Interviewer: The target is an Actinomycetes protein of peptidase inhibitor family I36: MRNFAASVTGMTLALGALSLTVAPTATAATSCPSGTVCIRETNGTILDKNIFRSYGPHNLSNVTGVRVVVNNQTGGAAFQLCLGYNGTNCGDENRDTGEYPPHDMTPINSLYLVR

The starting minibinder is: YSYYKDKIIKIIEEKKEKAKAGGAAAIAALKAEVESYIDLFETFFPNNPDGKEIVKELKKILASL

Predicted structure:
Amino acid sequence: MRNFAASVTGMTLALGALSLTVAPTATAATSCPSGTVCIRETNGTILDKNIFRSYGPHNLSNVTGVRVVVNNQTGGAAFQLCLGYNGTNCGDENRDTGEYPPHDMTPINSLYLVR
Amino acid sequence: YSYYKDKIIKIIEEKKEKAKAGGAAAIAALKAEVESYIDLFETFFPNNPDGKEIVKELKKILASL
Repeated sequence: MRNFAASVTGMTLALGALSLTVAPTATAATSCPSGTVCIRETNGTILDKNIFRSYGPHNLSNVTGVRVVVNNQTGGAAFQLCLGYNGTNCGDENRDTGEYPPHDMTPINSLYLVR
Repeated sequence: YSYYKDKIIKIIEEKKEKAKAGGAAAIAALKAEVESYIDLFETFFPNNPDGKEIVKELKKILASL
């Protein structure tokens, strides 16, 4: 007879219920600094290389797949997504602040911050 | 014409030929990908001539799937 029938106590790792540490507060939301445009990853983080502050073009690096653009600029400033590098072949100006819906940004090669 | 339009459409046309060999699941995945690009271009490039042409060609491809 195995005594491991009594090791059902291993189910005391009924982990979630008995280990409250797995239910931490989800307060660590990634934020986009005031005065910037950011590109948020699908996992919710914003990489430092994807925080943009100066007006003008910004070439993107390794921004493939679904991303969220966050416009947190002040003064009604806009951003444009651009098909080319160096802010060439850009789309419309986007002046609304906040998070834009997720989009597959694979075709996008630069971002242009517009005063 | 546009270098970027040709690259995007060429890649999708190549994927379409491969998806035909891959069956219904491969075709469904390509439809979703094409729809996601249409959404990107319609949202951010509605007045850009290359964006308009890309959407037109992508819609033709979508209808063919």

Designer: All structures and binding effects here are computed predictions, not laboratory measurements.

Interviewer: What do the binder changes S2K, Y4F, N47I and N48H do?

Designer: The modelled interaction gets far weaker. In the starting binder, Asn47 hydrogen-bonds to target Asp92, and Asn48 to target Asn89 and the Cys90 backbone. Disturbing these polar links may be costly, but the variant cannot be placed reliably, so its contacts are unknown.

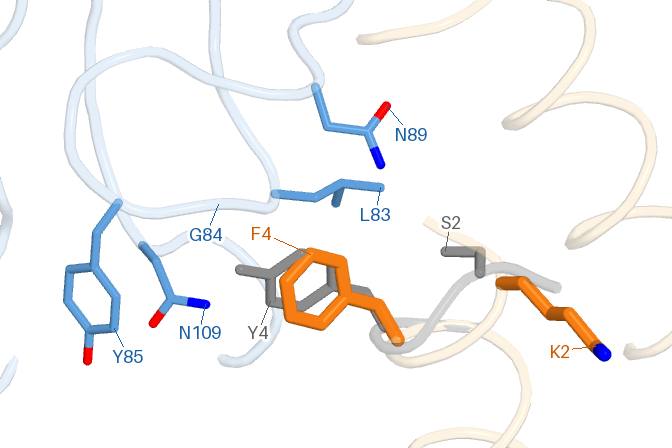
Y4F and S2K are overlaid on the earlier pose near target Leu83, Gly84 and Asn89, with old side chains gray, new ones orange and target residues blue. Throughout, dashed lines are the polar contacts of just the one model drawn; the discussion ignores those that don't recur across predictions.

Interviewer: How about Y37H with D50S?

Designer: That scores below the start. Binder Tyr37 rests against target Asp104 and Pro107, which the smaller histidine only grazes. Binder Ser50 keeps the hydrogen bond to target Asn89, so lost packing is the likelier cause.

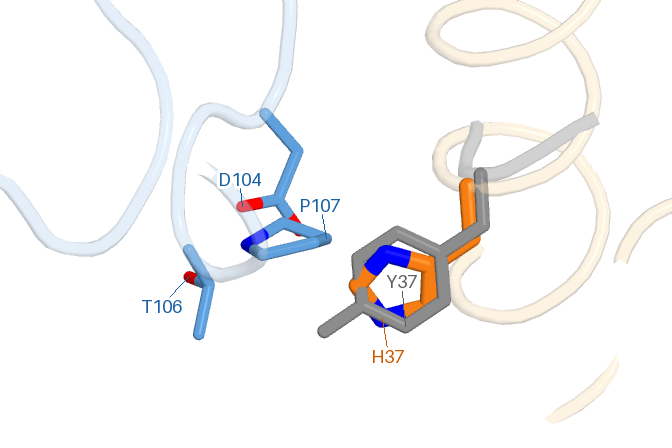
Y37H is shown with target Asp104, Thr106 and Pro107.

Interviewer: And I8L, L40R and F44E?

Designer: They are predicted to destabilize the complex severely, leaving no trustworthy binding arrangement. On the binder's second helix, Leu40 originally meets target His103, Pro107 and Ile108, while Phe44 nestles among target Phe79, Leu81 and Tyr100. Charges probably suit these largely nonpolar surfaces poorly.

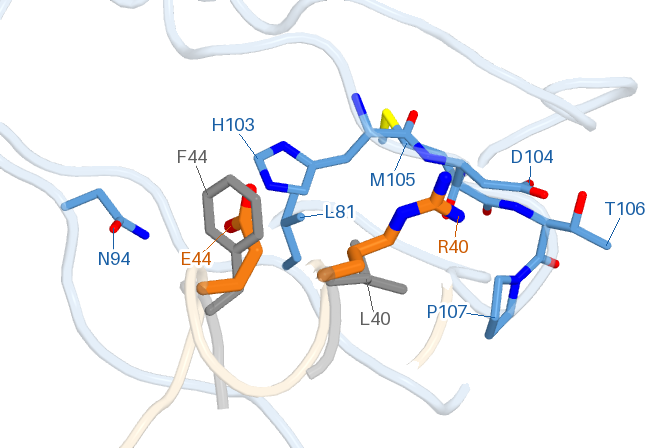
F44E and L40R are overlaid on the earlier pose near target Leu81, His103 and Pro107.

Interviewer: What comes of Y4W, D39E, F44Y and L65I?

Designer: The variant underperforms in silico. Binder Trp4 only brushes target Leu83, where tyrosine packed, and the longer Glu39 loses the binder's Asp39 hydrogen bond to target His103. Either could matter, since binder Tyr44 keeps phenylalanine's contacts and position 65 stays off the interface.

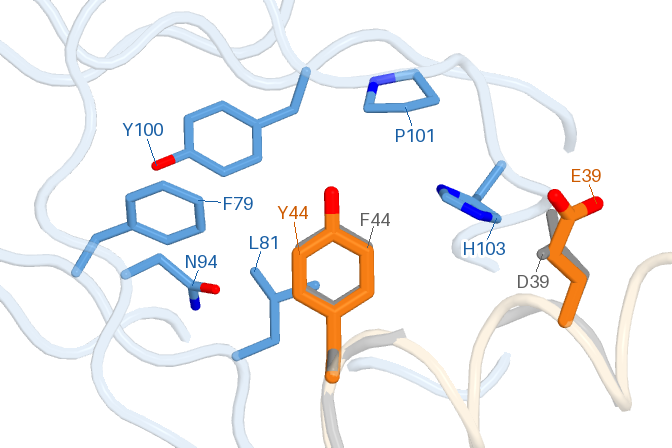
F44Y and D39E appear with target Phe79, Leu81, Tyr100 and His103.

Interviewer: What about F44Q, P46N and D50L?

Designer: They are inferior by the score. Binder Gln44 hydrogen-bonds to target Asn94 but gives up target Phe79 and Tyr100, and binder Leu50 cannot keep the bond to target Asn89. New hydrogen bonds, including those from binder Asn46 to target Asp92, apparently fail to compensate.

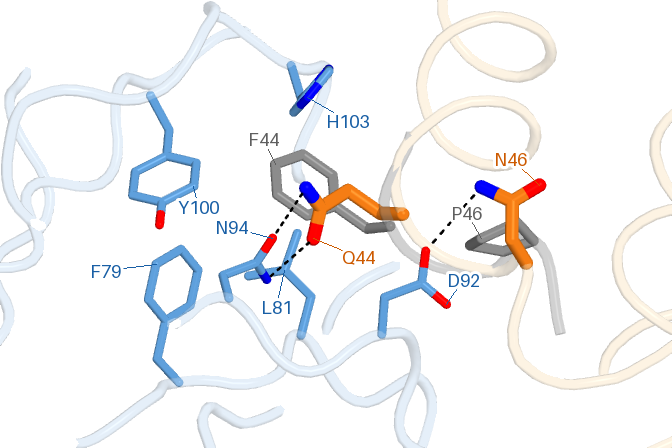
F44Q and P46N appear with target Phe79, Asp92, Asn94 and Tyr100.

Interviewer: How do Y4D, E17A and F44Y fare?

Designer: They score about level with the start, which remains the running best. Binder Asp4 loses tyrosine's packing against target Leu83 and Gly84, while binder Tyr44 preserves the old contacts and position 17 has no lasting ones. Each change may be tolerated, or their effects may cancel.

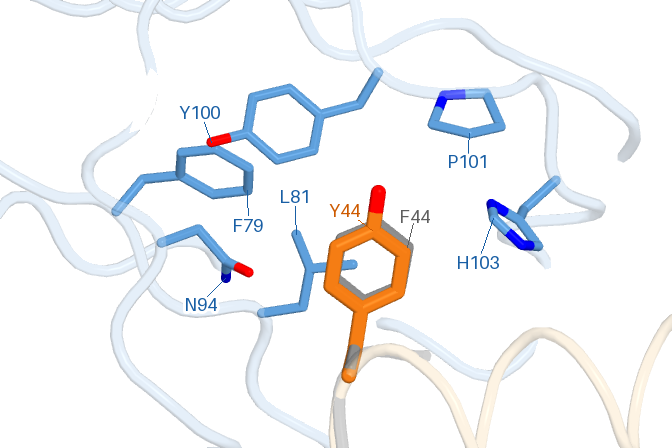
F44Y is shown among target Phe79, Leu81, Asn94 and Tyr100.

Interviewer: And Y4D paired with Y37W?

Designer: The pair outperforms the start in silico and becomes the running best. Binder Trp37 retains packing against target Asp104 and Pro107, reaches Thr106 and hydrogen-bonds to Asp104. Binder Asp4 has no lasting contact, so the larger ring is a plausible explanation, though this trial does not isolate it.

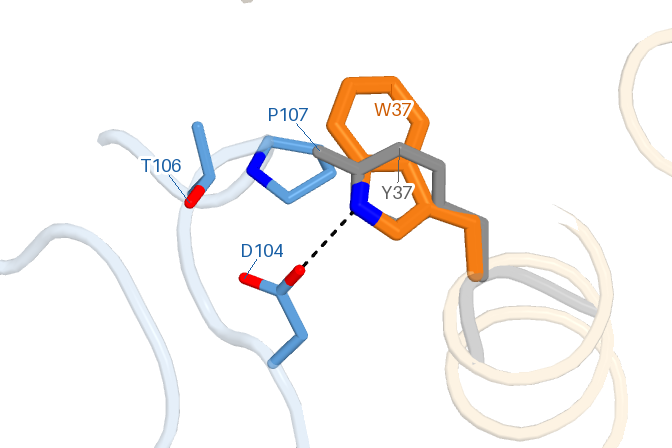
Y37W is shown beside target Asp104, Thr106 and Pro107.

Interviewer: From there, what do D39N, L40Y and F45H do?

Designer: They score far below the running best, and no dependable pose emerges. Phe45, in the binder's loop, had lain against target Leu81, Cys82, Leu83, Cys90, Gly91 and Ile108. Histidine may be too polar for that patch, and tyrosine may crowd the space binder Leu40 filled.

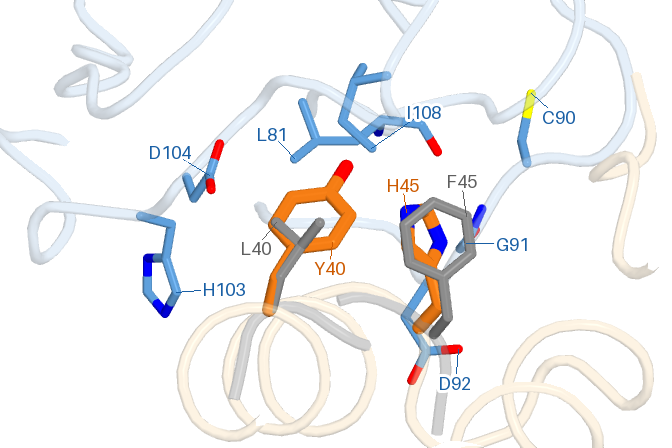
F45H and L40Y are overlaid on the earlier pose near target Leu81, His103 and Ile108.

Interviewer: What happens with Y3I, D39Q, F44L and F45N?

Designer: The modelled interaction weakens sharply, and the binder's placement becomes uncertain. The binder loses the rings of Phe44 and Phe45, both against target Leu81, and of Tyr3, against target Leu83, Gly84 and Tyr85. The smaller replacements probably cover too little of this surface.

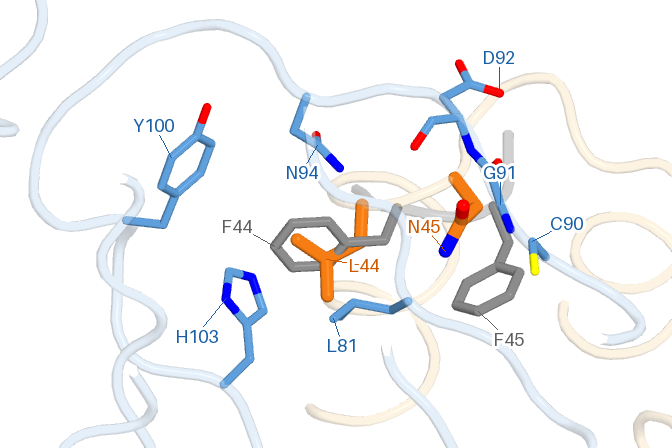
F44L and F45N are overlaid on the earlier pose near target Leu81, Gly91 and Tyr100.

Interviewer: How about W37K and F45M?

Designer: These are predicted to destabilize the complex. Binder Lys37 forms a salt bridge with target Asp104 but abandons Thr106 and Pro107, while binder Met45 misses target Cys90 and Ile108. The charge pair seems not to repay the lost ring packing.

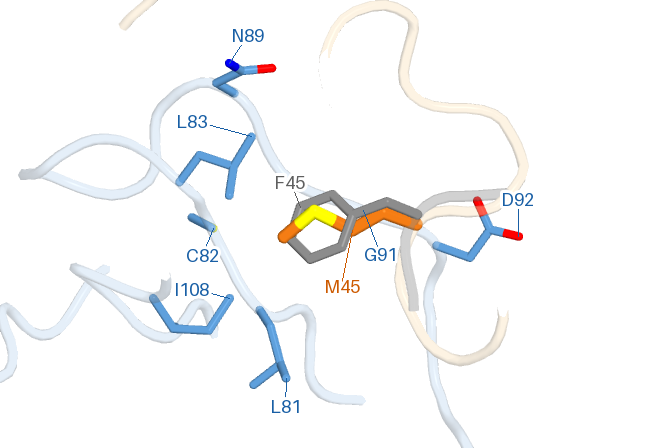
F45M appears with target Leu81, Cys82, Leu83 and Ile108.

Interviewer: And W37K with F45W and D50Q?

Designer: That combination also underperforms in silico. Binder Lys37 again trades packing for the salt bridge, Trp45 keeps most of phenylalanine's contacts, and Gln50 still bonds to target Asn89. Binder Leu40 and Phe41 lose target Ile108 and Pro107 respectively, suggesting a shifted fit.

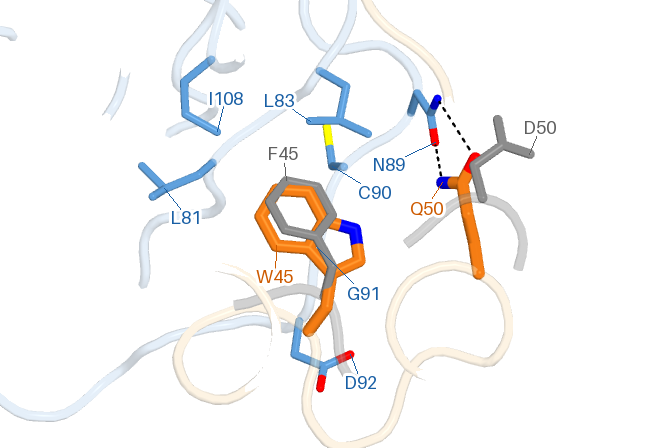
F45W and D50Q appear with target Leu81, Leu83, Asn89 and Ile108.

Interviewer: What do I11Y, T43K and F44Y give?

Designer: The modelled interaction gets stronger, and all three carry forward. Tyr11, on the binder's first helix, touches target Phe4 and hydrogen-bonds to its backbone, where isoleucine had no lasting partner. Binder Tyr44 keeps its site, and binder Asp4 now engages target Leu83 and Asn89. These gains may outweigh the hydrogen bonds to target His103 lost from binder positions 39 and 43, but no single change can claim the credit.

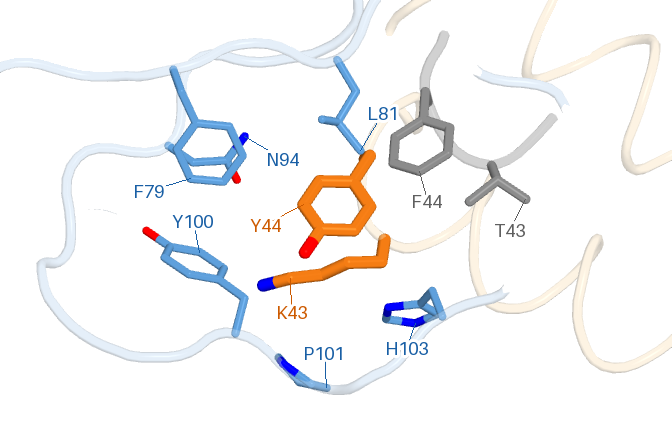
F44Y and T43K are shown with target Phe79, Leu81, Tyr100 and His103.

Interviewer: What about S36P with D50S?

Designer: It scores below the running best. Binder Pro36 skims target Asp104 as serine did, and binder Ser50 still bonds to target Asn89, so their contacts explain little. Proline may distort the second helix, and binder Ile8 does lose touch with target Pro107.

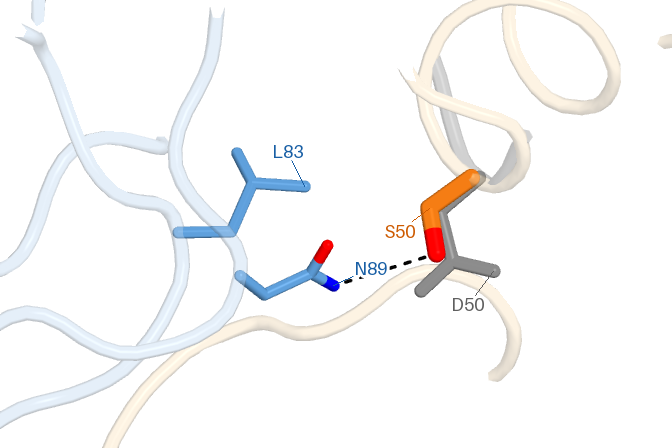
D50S is shown near target Leu83 and Asn89.

Interviewer: And E33W, Y44L and N48L?

Designer: The variant is far inferior by the score, with no credible docking. Leucine can reproduce neither the ring of binder Tyr44, beside target Phe79 and Tyr100, nor the hydrogen bonds from binder Asn48 to target Asn89 and Cys90. Both losses may contribute, as may the bulk of binder Trp33.

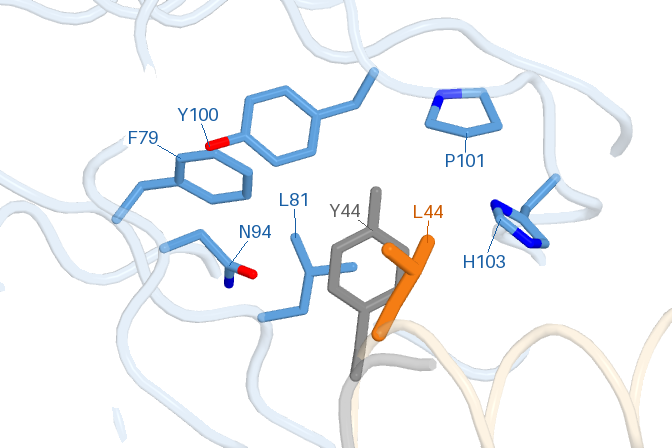
Y44L is overlaid on the earlier pose among target Phe79, Leu81 and Tyr100.

Interviewer: How do Y11F and N48T fare?

Designer: The modelled interaction gets weaker. Lacking the hydroxyl, binder Phe11 lets go of target Phe4. Binder Thr48 touches target Gly91 but loses the bonds to Asn89 and Cys90, perhaps because it is shorter than asparagine. Either change could be responsible.

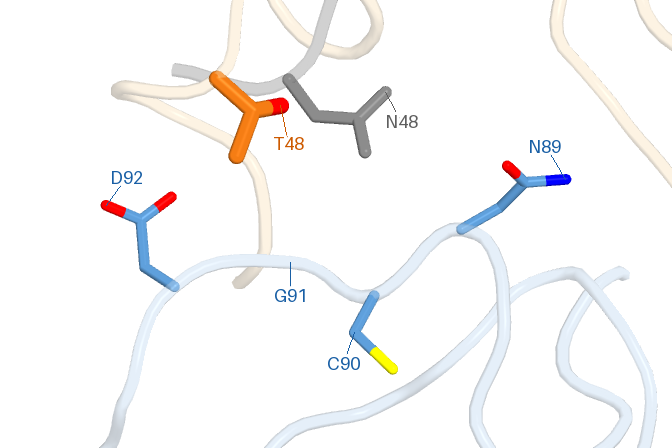
N48T appears with target Asn89, Cys90, Gly91 and Asp92.

Interviewer: What about I8L, F45L and I54L?

Designer: They are predicted to destabilize the complex greatly, and the new contacts cannot be assigned. Beforehand, binder Ile8 and Phe45 both pack against target Leu83, with binder Ile54 just brushing it. All three stay hydrophobic, which suggests that shape matters as well.

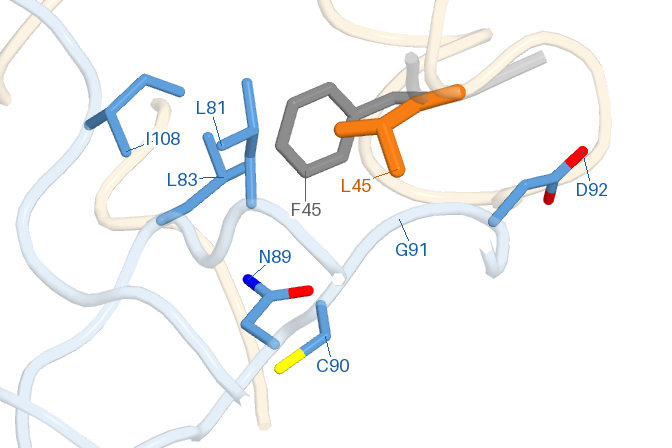
F45L is overlaid on the earlier pose near target Leu81, Leu83 and Ile108.

Interviewer: What comes of D4S, K7Y, E33H and Y44F?

Designer: The variant underperforms the running best in silico. Binder Ser4 bonds to the target Leu83 backbone instead of Asn89, and binder His33 loses glutamate's contact with target Val8. Binder Phe44 keeps tyrosine's partners, and position 7 still has none. The contacts single out no cause.

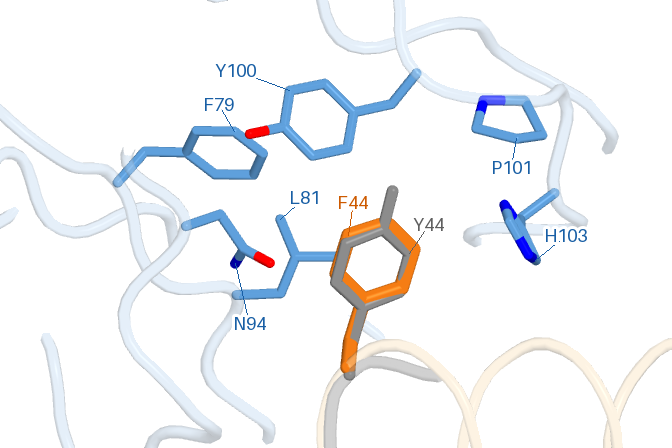
Y44F is shown among target Phe79, Leu81, Tyr100 and His103.

Interviewer: And E17A, E33L, N47K and P49K?

Designer: Together they are predicted to stabilize the complex, and all are kept. Binder Glu33 sat close to target Asp104, another negative charge, whereas Leu33 packs against it, plausibly easing repulsion. Binder Lys47 gives up a hydrogen bond to target Asp92, binder Tyr44 leaves target His103, and binder positions 17 and 49 make no lasting contact. The four effects cannot be separated.

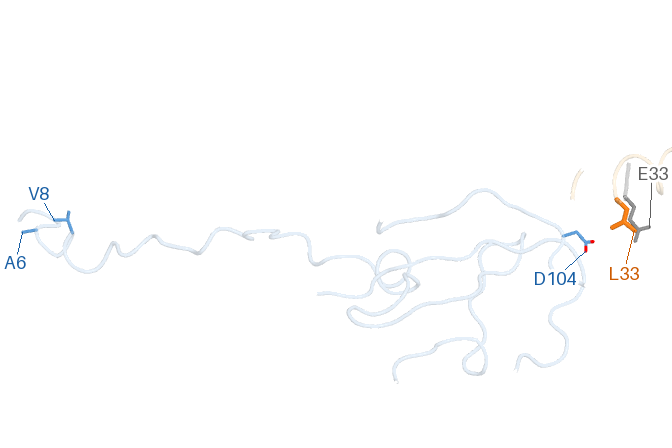
E33L appears with target Ala6, Val8 and Asp104.

Interviewer: Which design is best overall?

Designer: That one, which scores far above the start and carries Y4D, I11Y, E17A, E33L, Y37W, T43K, F44Y, N47K and P49K. Its sequence is: YSYDKDKIIKYIEEKKAKAKAGGAAAIAALKALVESWIDLFEKYFPKNKDGKEIVKELKKILASL

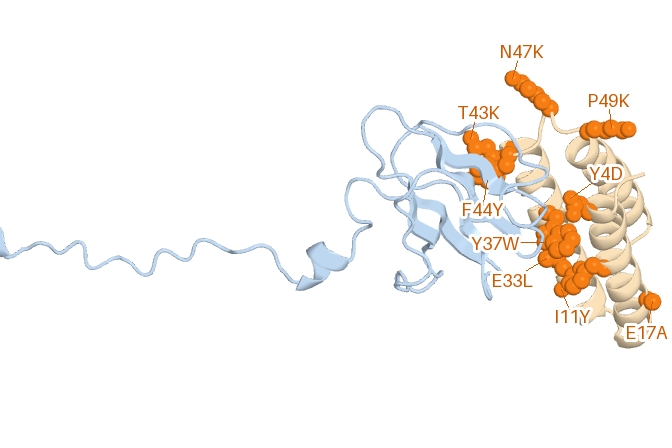
The whole final complex has the target in pale blue, the binder in pale orange and side chains differing from the start as orange spheres.

Interviewer: What does this target want from a binder?

Designer: The predictions favor an aromatic core: tyrosine or phenylalanine at binder position 44, against target Phe79, Leu81 and Tyr100, and phenylalanine at 45, over target Leu81, Leu83 and Ile108. Tryptophan is favored at 37, spanning target Asp104, Thr106 and Pro107, with binder Ile8, Leu40 and Phe41 completing the nonpolar cover around that proline.

At the rim, they favor hydrogen bonds from binder Asn48 and Asp50 to target Asn89, and an uncharged leucine at 33 beside target Asp104. Binder Tyr11 is less certain, since its contact with target Phe4 is not part of the final predicted interface. Hydrogen bonds from binder positions 39, 43 and 47 appear dispensable.

The predictions argue against charges in the core, nonaromatic residues at 44, replacing binder Phe45 or Asn48, smaller side chains at 37 and proline within the second helix. Each of those was tried alongside other changes, so the warnings are inferences from the overall pattern.